Editing a minibinder against a bacterial coiled-coil hairpin

A phenylalanine, set among charged and polar helical residues, marks the site considered here on a bacterial CT398-like coiled coil hairpin domain-containing protein. The structures and binding effects described are plausible, but all are computed and none is measured.

Target sequence: MSVTKQLLAVFRVDKEIRGLSSRLNAAERFLGEQTRQLADISTQVSSLQAQLRQLQASANNAEGESKRIEAHINELREKMNNAQTNKEYKALLSEVNNLKEQRSSFDDEALGHMEKIEQIKAKLSTLEESRVEREKLRKVAEAERQERADEIAAKLAELRARREELAAGVPKDAMAIYEELLAQRGEDAMAPLEIVDRKRHEFVCGSSMMSVPVEVAAQLMQGRLTLSPNDGCILYLTEQTEEILMATFKK

Starting minibinder, 67 residues: MTREERKRRLSELIWKLAQQMSRLEDALEAARARNGGGPLTPEEQAILRSKDQVTNKAAKYVAEMSQ

On binder helix 1, A18 and M21 meet that phenylalanine, target F30. Binder W15 lies against target R23, A27 and E144, while binder S22, E25 and D26 make polar contacts with target R29. Helix 2 reaches target E33 and Q37 and the stretch from E133 to V140. Each candidate is made from, and compared with, the incumbent, the best design so far.

E25→N produces weaker predicted binding. Binder E25 forms a salt bridge with target R29, although it sits near the like charge of target E33. Asparagine removes both charge interactions, and the bridge may matter more here, but the candidate cannot be placed reliably on the target.

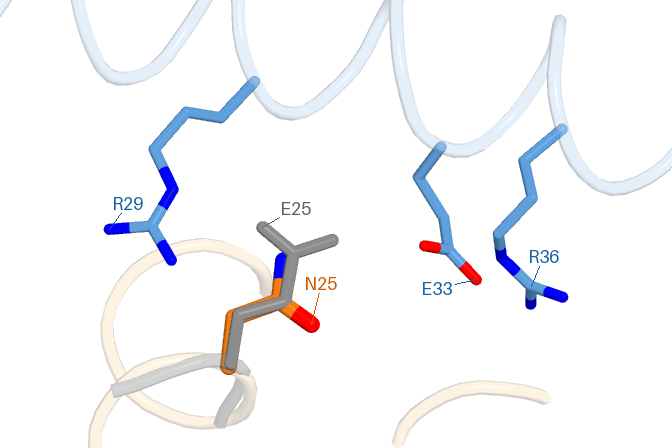
E25→N is shown near target R29, E33 and R36, with the old side chain gray, the new one orange and target residues blue. Dashes in these pictures mark polar contacts in a single prediction; the text follows the consensus of the predictions, so the two can differ.

Once A18→V/E25→D/A58→R is made, the binder is expected to grip more loosely than the incumbent. The alanines rest against target F30 and L137, where larger side chains may crowd, and aspartate has less reach toward target R29. The pose is uncertain, and no single edit can be blamed.

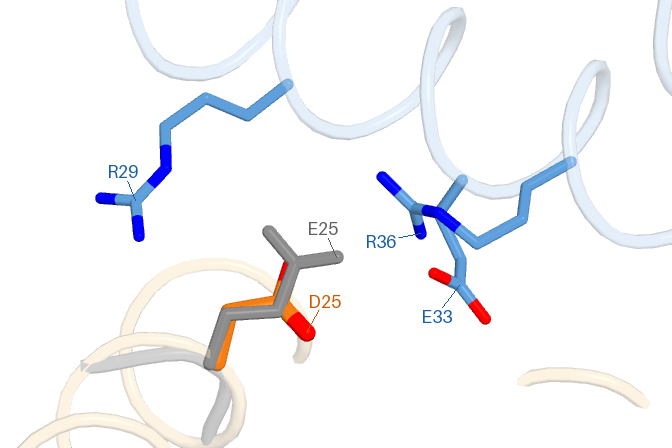
E25→D is laid onto the earlier pose beside target R29, E33 and R36.

The S22→M/E25→D/N56→F candidate probably binds less strongly, by prediction. Binder S22 and N56 hydrogen-bond to target R29 and R134, respectively. Nonpolar replacements would presumably forfeit those bonds, though no dependable structure confirms it.

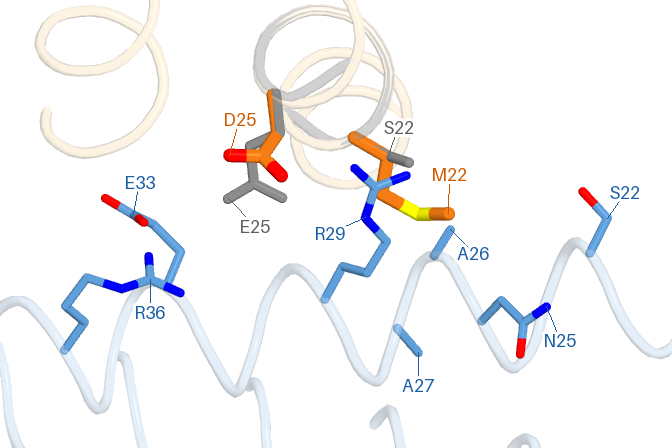
S22→M/E25→D is laid onto the earlier pose near target A26, R29 and E33.

What V62→M produces is weaker modelled binding. Binder V62 nestles against target K136, L137 and V140. The longer, more flexible methionine may fit this patch less well, but its contacts are unresolved.

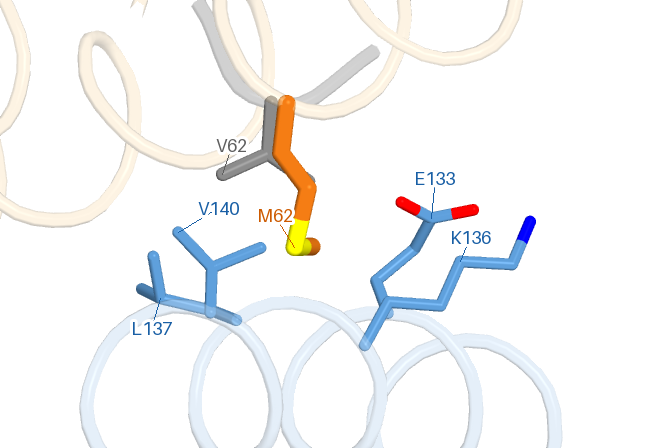
V62→M is shown with target K136, L137 and V140.

With T55→N, the predicted grip is looser than the incumbent's. Binder T55 hydrogen-bonds to target Q37 and leans on target R134. Asparagine stays polar but lacks threonine's hydroxyl and methyl, so geometry may matter; without a settled pose, this remains an inference.

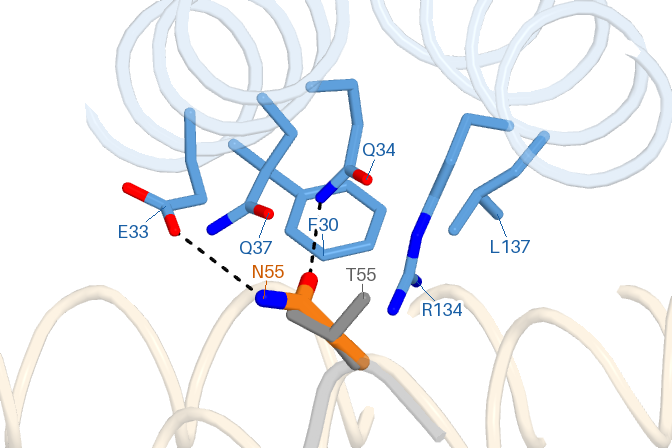
T55→N is shown with target Q34, Q37 and R134.

The V62→E candidate is predicted to bind less strongly. Glutamate could in principle pair with target K136, but a charge beside nonpolar target L137 and V140 is plausibly costly. No reliable arrangement emerges.

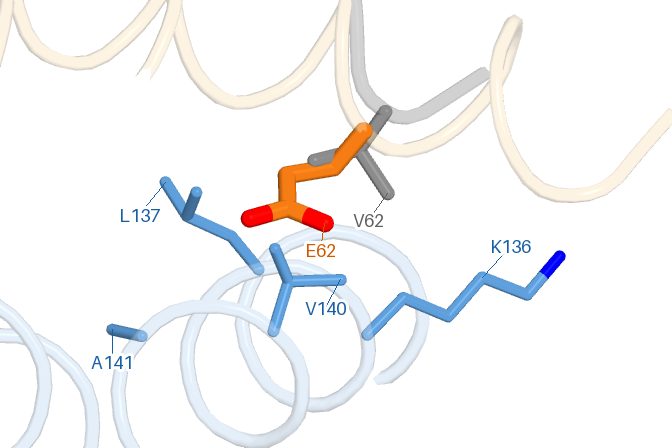
V62→E is laid onto the earlier pose beside target K136, L137 and V140.

M21→F/S22→A leaves predicted binding about unaltered. Binder F21 covers target F30 and E33, as methionine does. Binder A22 keeps contact with target A26 but loses the hydrogen bond to R29, and binder T55 no longer rests on target R134. The edits may be neutral or may cancel. The starting design remains the incumbent.

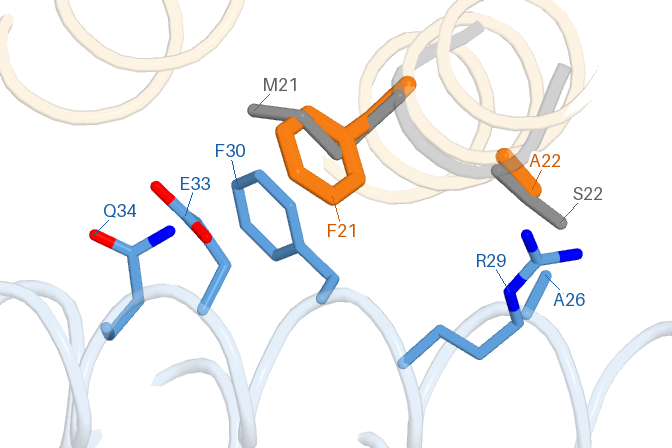
M21→F/S22→A is shown with target A26, R29, F30 and E33.

Once A59→V is made, the binder is expected to grip more tightly than the incumbent. Alanine contacts only target E133, whereas valine also reaches target L137, probably improving the nonpolar fit of helix 2. Binder W15 loses contact with target E144. The edit is carried forward.

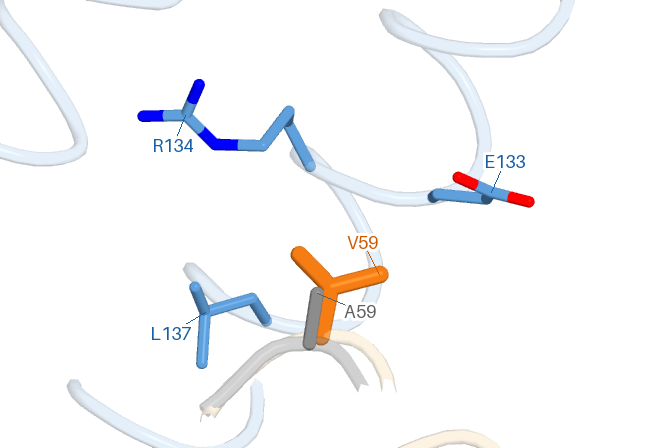
A59→V is shown with target E133, R134 and L137.

The I14→R/E25→D/T55→R candidate binds far less strongly in the prediction, and its placement is uncertain. In the incumbent, I14 grazes target F30 and V140, E25 pairs with target R29, and T55 lies against target R134. Long cations beside a nonpolar patch and another arginine may be unfavorable, as may the shortened acid.

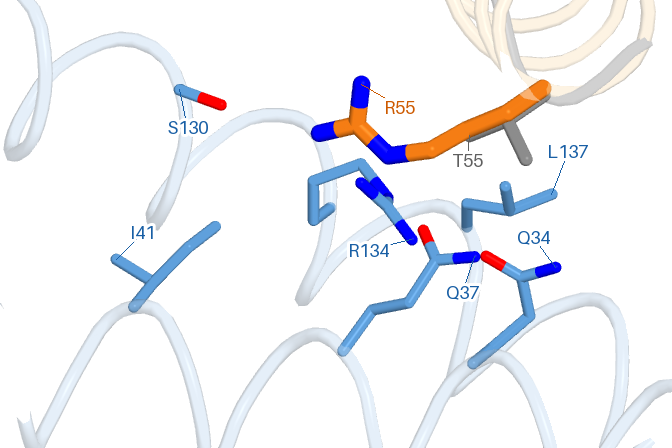
T55→R is laid onto the earlier pose near target Q34, Q37 and R134.

S22→G/V62→L yields weaker computed binding, with no trustworthy pose. Glycine removes the hydroxyl available to target R29 and tends to destabilize helices, while leucine adds bulk against target K136, L137 and V140. Either could be responsible.

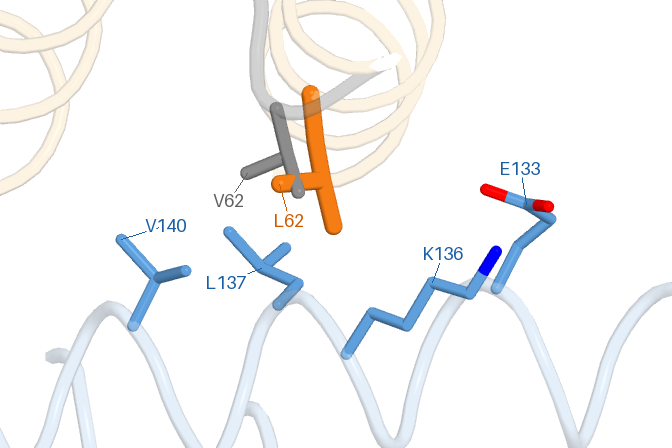
V62→L is shown with target K136, L137 and V140.

With M21→F/D52→Q, the predicted grip is far tighter than the incumbent's. Binder F21 reaches target R29 as well as F30 and E33, and binder Q52 hydrogen-bonds to target Q37, whereas the shorter aspartate has no lasting partner. Binder I14 and W15 gain contact with target V140 and E144, and the binder S22 backbone bonds to target R29. The salt bridges of binder E25 and K51 are lost, along with binder T55's packing against target R134. Broader aromatic contact and the new hydrogen bonds plausibly outweigh these losses. Both edits are carried forward.

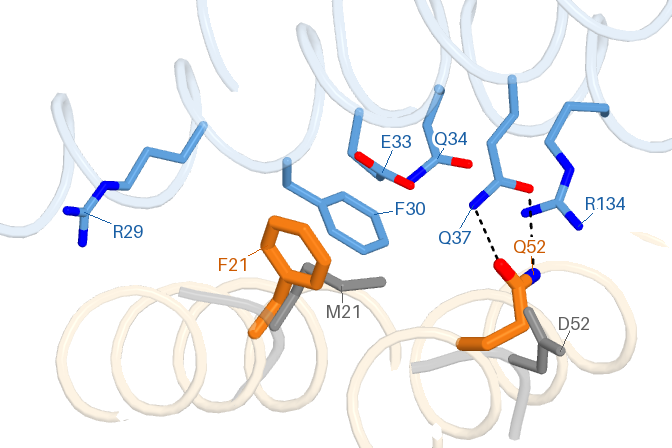
M21→F/D52→Q is shown with target R29, F30, E33 and Q37.

The N56→Y/A58→F/A63→Y candidate is expected to bind far less strongly. In the incumbent, N56 bonds to target R134, A58 fits against target F30 and L137, and A63 just brushes target E133. Aromatic rings may overfill this face of helix 2, although their contacts cannot be established.

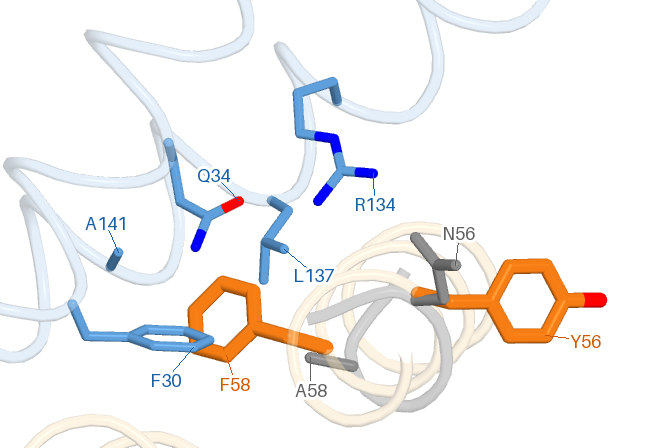
N56→Y/A58→F is laid onto the earlier pose near target F30, R134 and L137.

What F21→M/V59→A produces is far weaker predicted binding. Binder position 21 loses target R29, and position 59 loses target R134 and L137. The salt bridges of binder E25 and K51 return, while one between binder E29 and target R29 disappears. Because binder Q52 is still present, it appears insufficient alone to sustain the earlier gains.

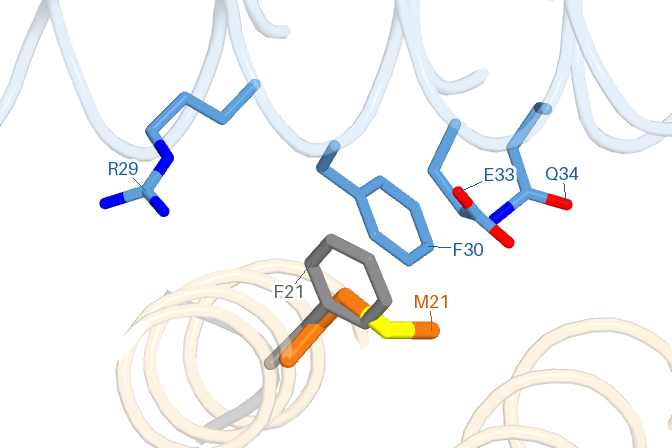
F21→M is shown with target R29, F30 and E33.

Once W15→R/V59→Y/V62→Q is made, the modelled grip is far looser than the incumbent's. Binder W15 lies against target A27, E144 and R148, and both valines touch target L137. Arginine may be repelled by target R148, tyrosine may be too large and glutamine too polar, but the complex is too uncertain to tell.

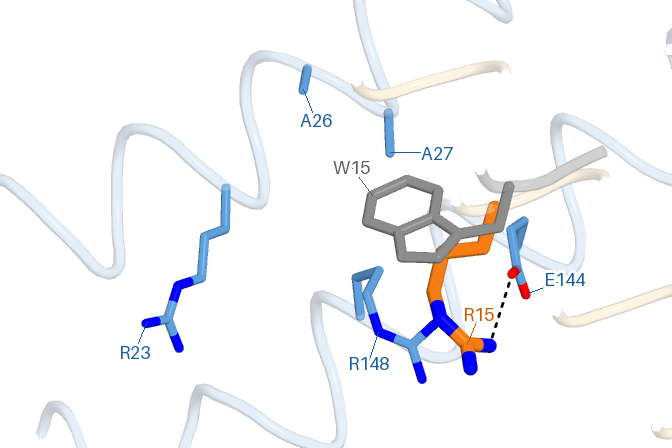
W15→R is shown with target R23, A27, E144 and R148.

The T55→S/V62→A/A63→V candidate is predicted to bind more strongly. Binder S55 keeps threonine's hydrogen bond to target R134 and turns a contact with target Q34 into another. Binder A62 retains target K136 and L137 but gives up V140, while binder V63 settles against target E133. Elsewhere, binder I14 gains target L137, binder M65 takes up target V140, and binder S66 bonds to target K136, though binder F21 loses target R29. Smaller side chains may let the end of helix 2 sit closer. The edits are carried forward as a set.

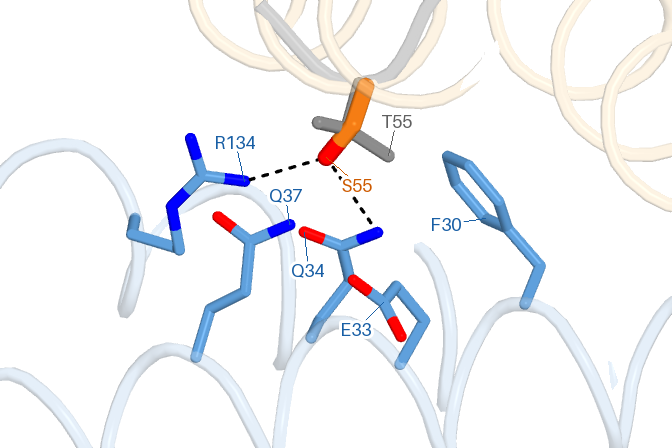
T55→S is shown with target Q34, Q37 and R134.

W15→A/Q19→M/E25→W produces essentially unchanged predicted binding. Alanine surrenders most of tryptophan's contact with target R23, A27, E144 and R148, but binder M19 meets target R23 and A26, where glutamine has no steady contact. Binder W25 still lies against target R29, without a like charge near target E33, and binder E29 loses its salt bridge. Gains may offset losses, and the incumbent stays.

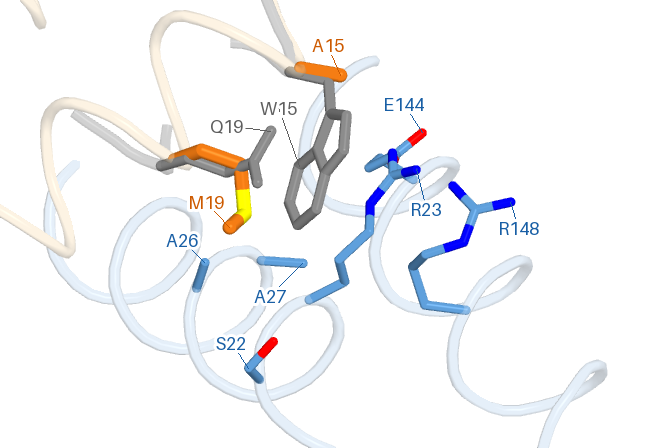
W15→A/Q19→M is shown with target R23, A26, A27 and E144.

With R9→E, the binder is expected to grip about as tightly as the incumbent. Neither side chain at this helix 1 position contacts the target consistently, which probably explains why reversing the charge matters little. The edit is not kept.

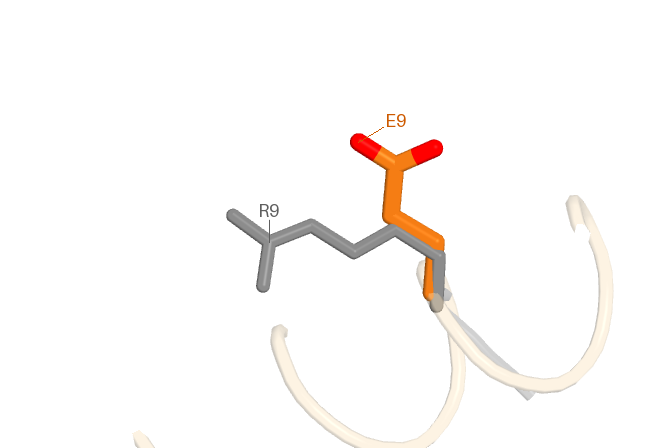
R9→E is shown with no target residue close enough to be drawn.

The best design overall carries M21→F/D52→Q/T55→S/A59→V/V62→A/A63→V. It is predicted to bind far more strongly than the starting design, and its interface is modelled with confidence.

Final sequence: MTREERKRRLSELIWKLAQQFSRLEDALEAARARNGGGPLTPEEQAILRSKQQVSNKAVKYAVEMSQ

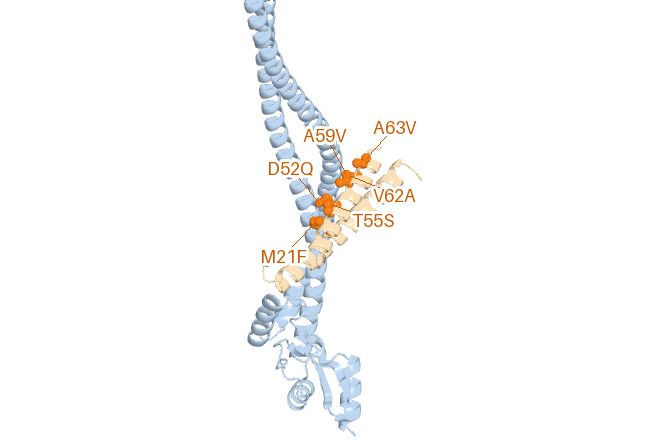
The final complex has the target in pale blue and the binder in pale orange, with side chains that differ from the start as orange spheres.

The predictions favor a closely fitted nonpolar core over target F30, L137 and V140. The binder supplies it with aromatic F21, aliphatic I14, V59 and M65, and small residues at 18, 58 and 62, with V63 alongside at target E133. Binder W15 covers the edge near target A27, though its loss is tolerated in combination with M19 and W25. Around the core, they favor polar partners: binder S22, D26 and E29 for target R29, Q52 for target Q37, S55 for target Q34 and R134, N56 for target R134, and S66 for target K136.

The predictions disfavor methionine or glutamate at binder position 62 and asparagine at 25 or 55. On the less direct evidence of combined edits, they also argue against bulky residues at 56, 58 and 59, aspartate at 25, and new arginines facing the target.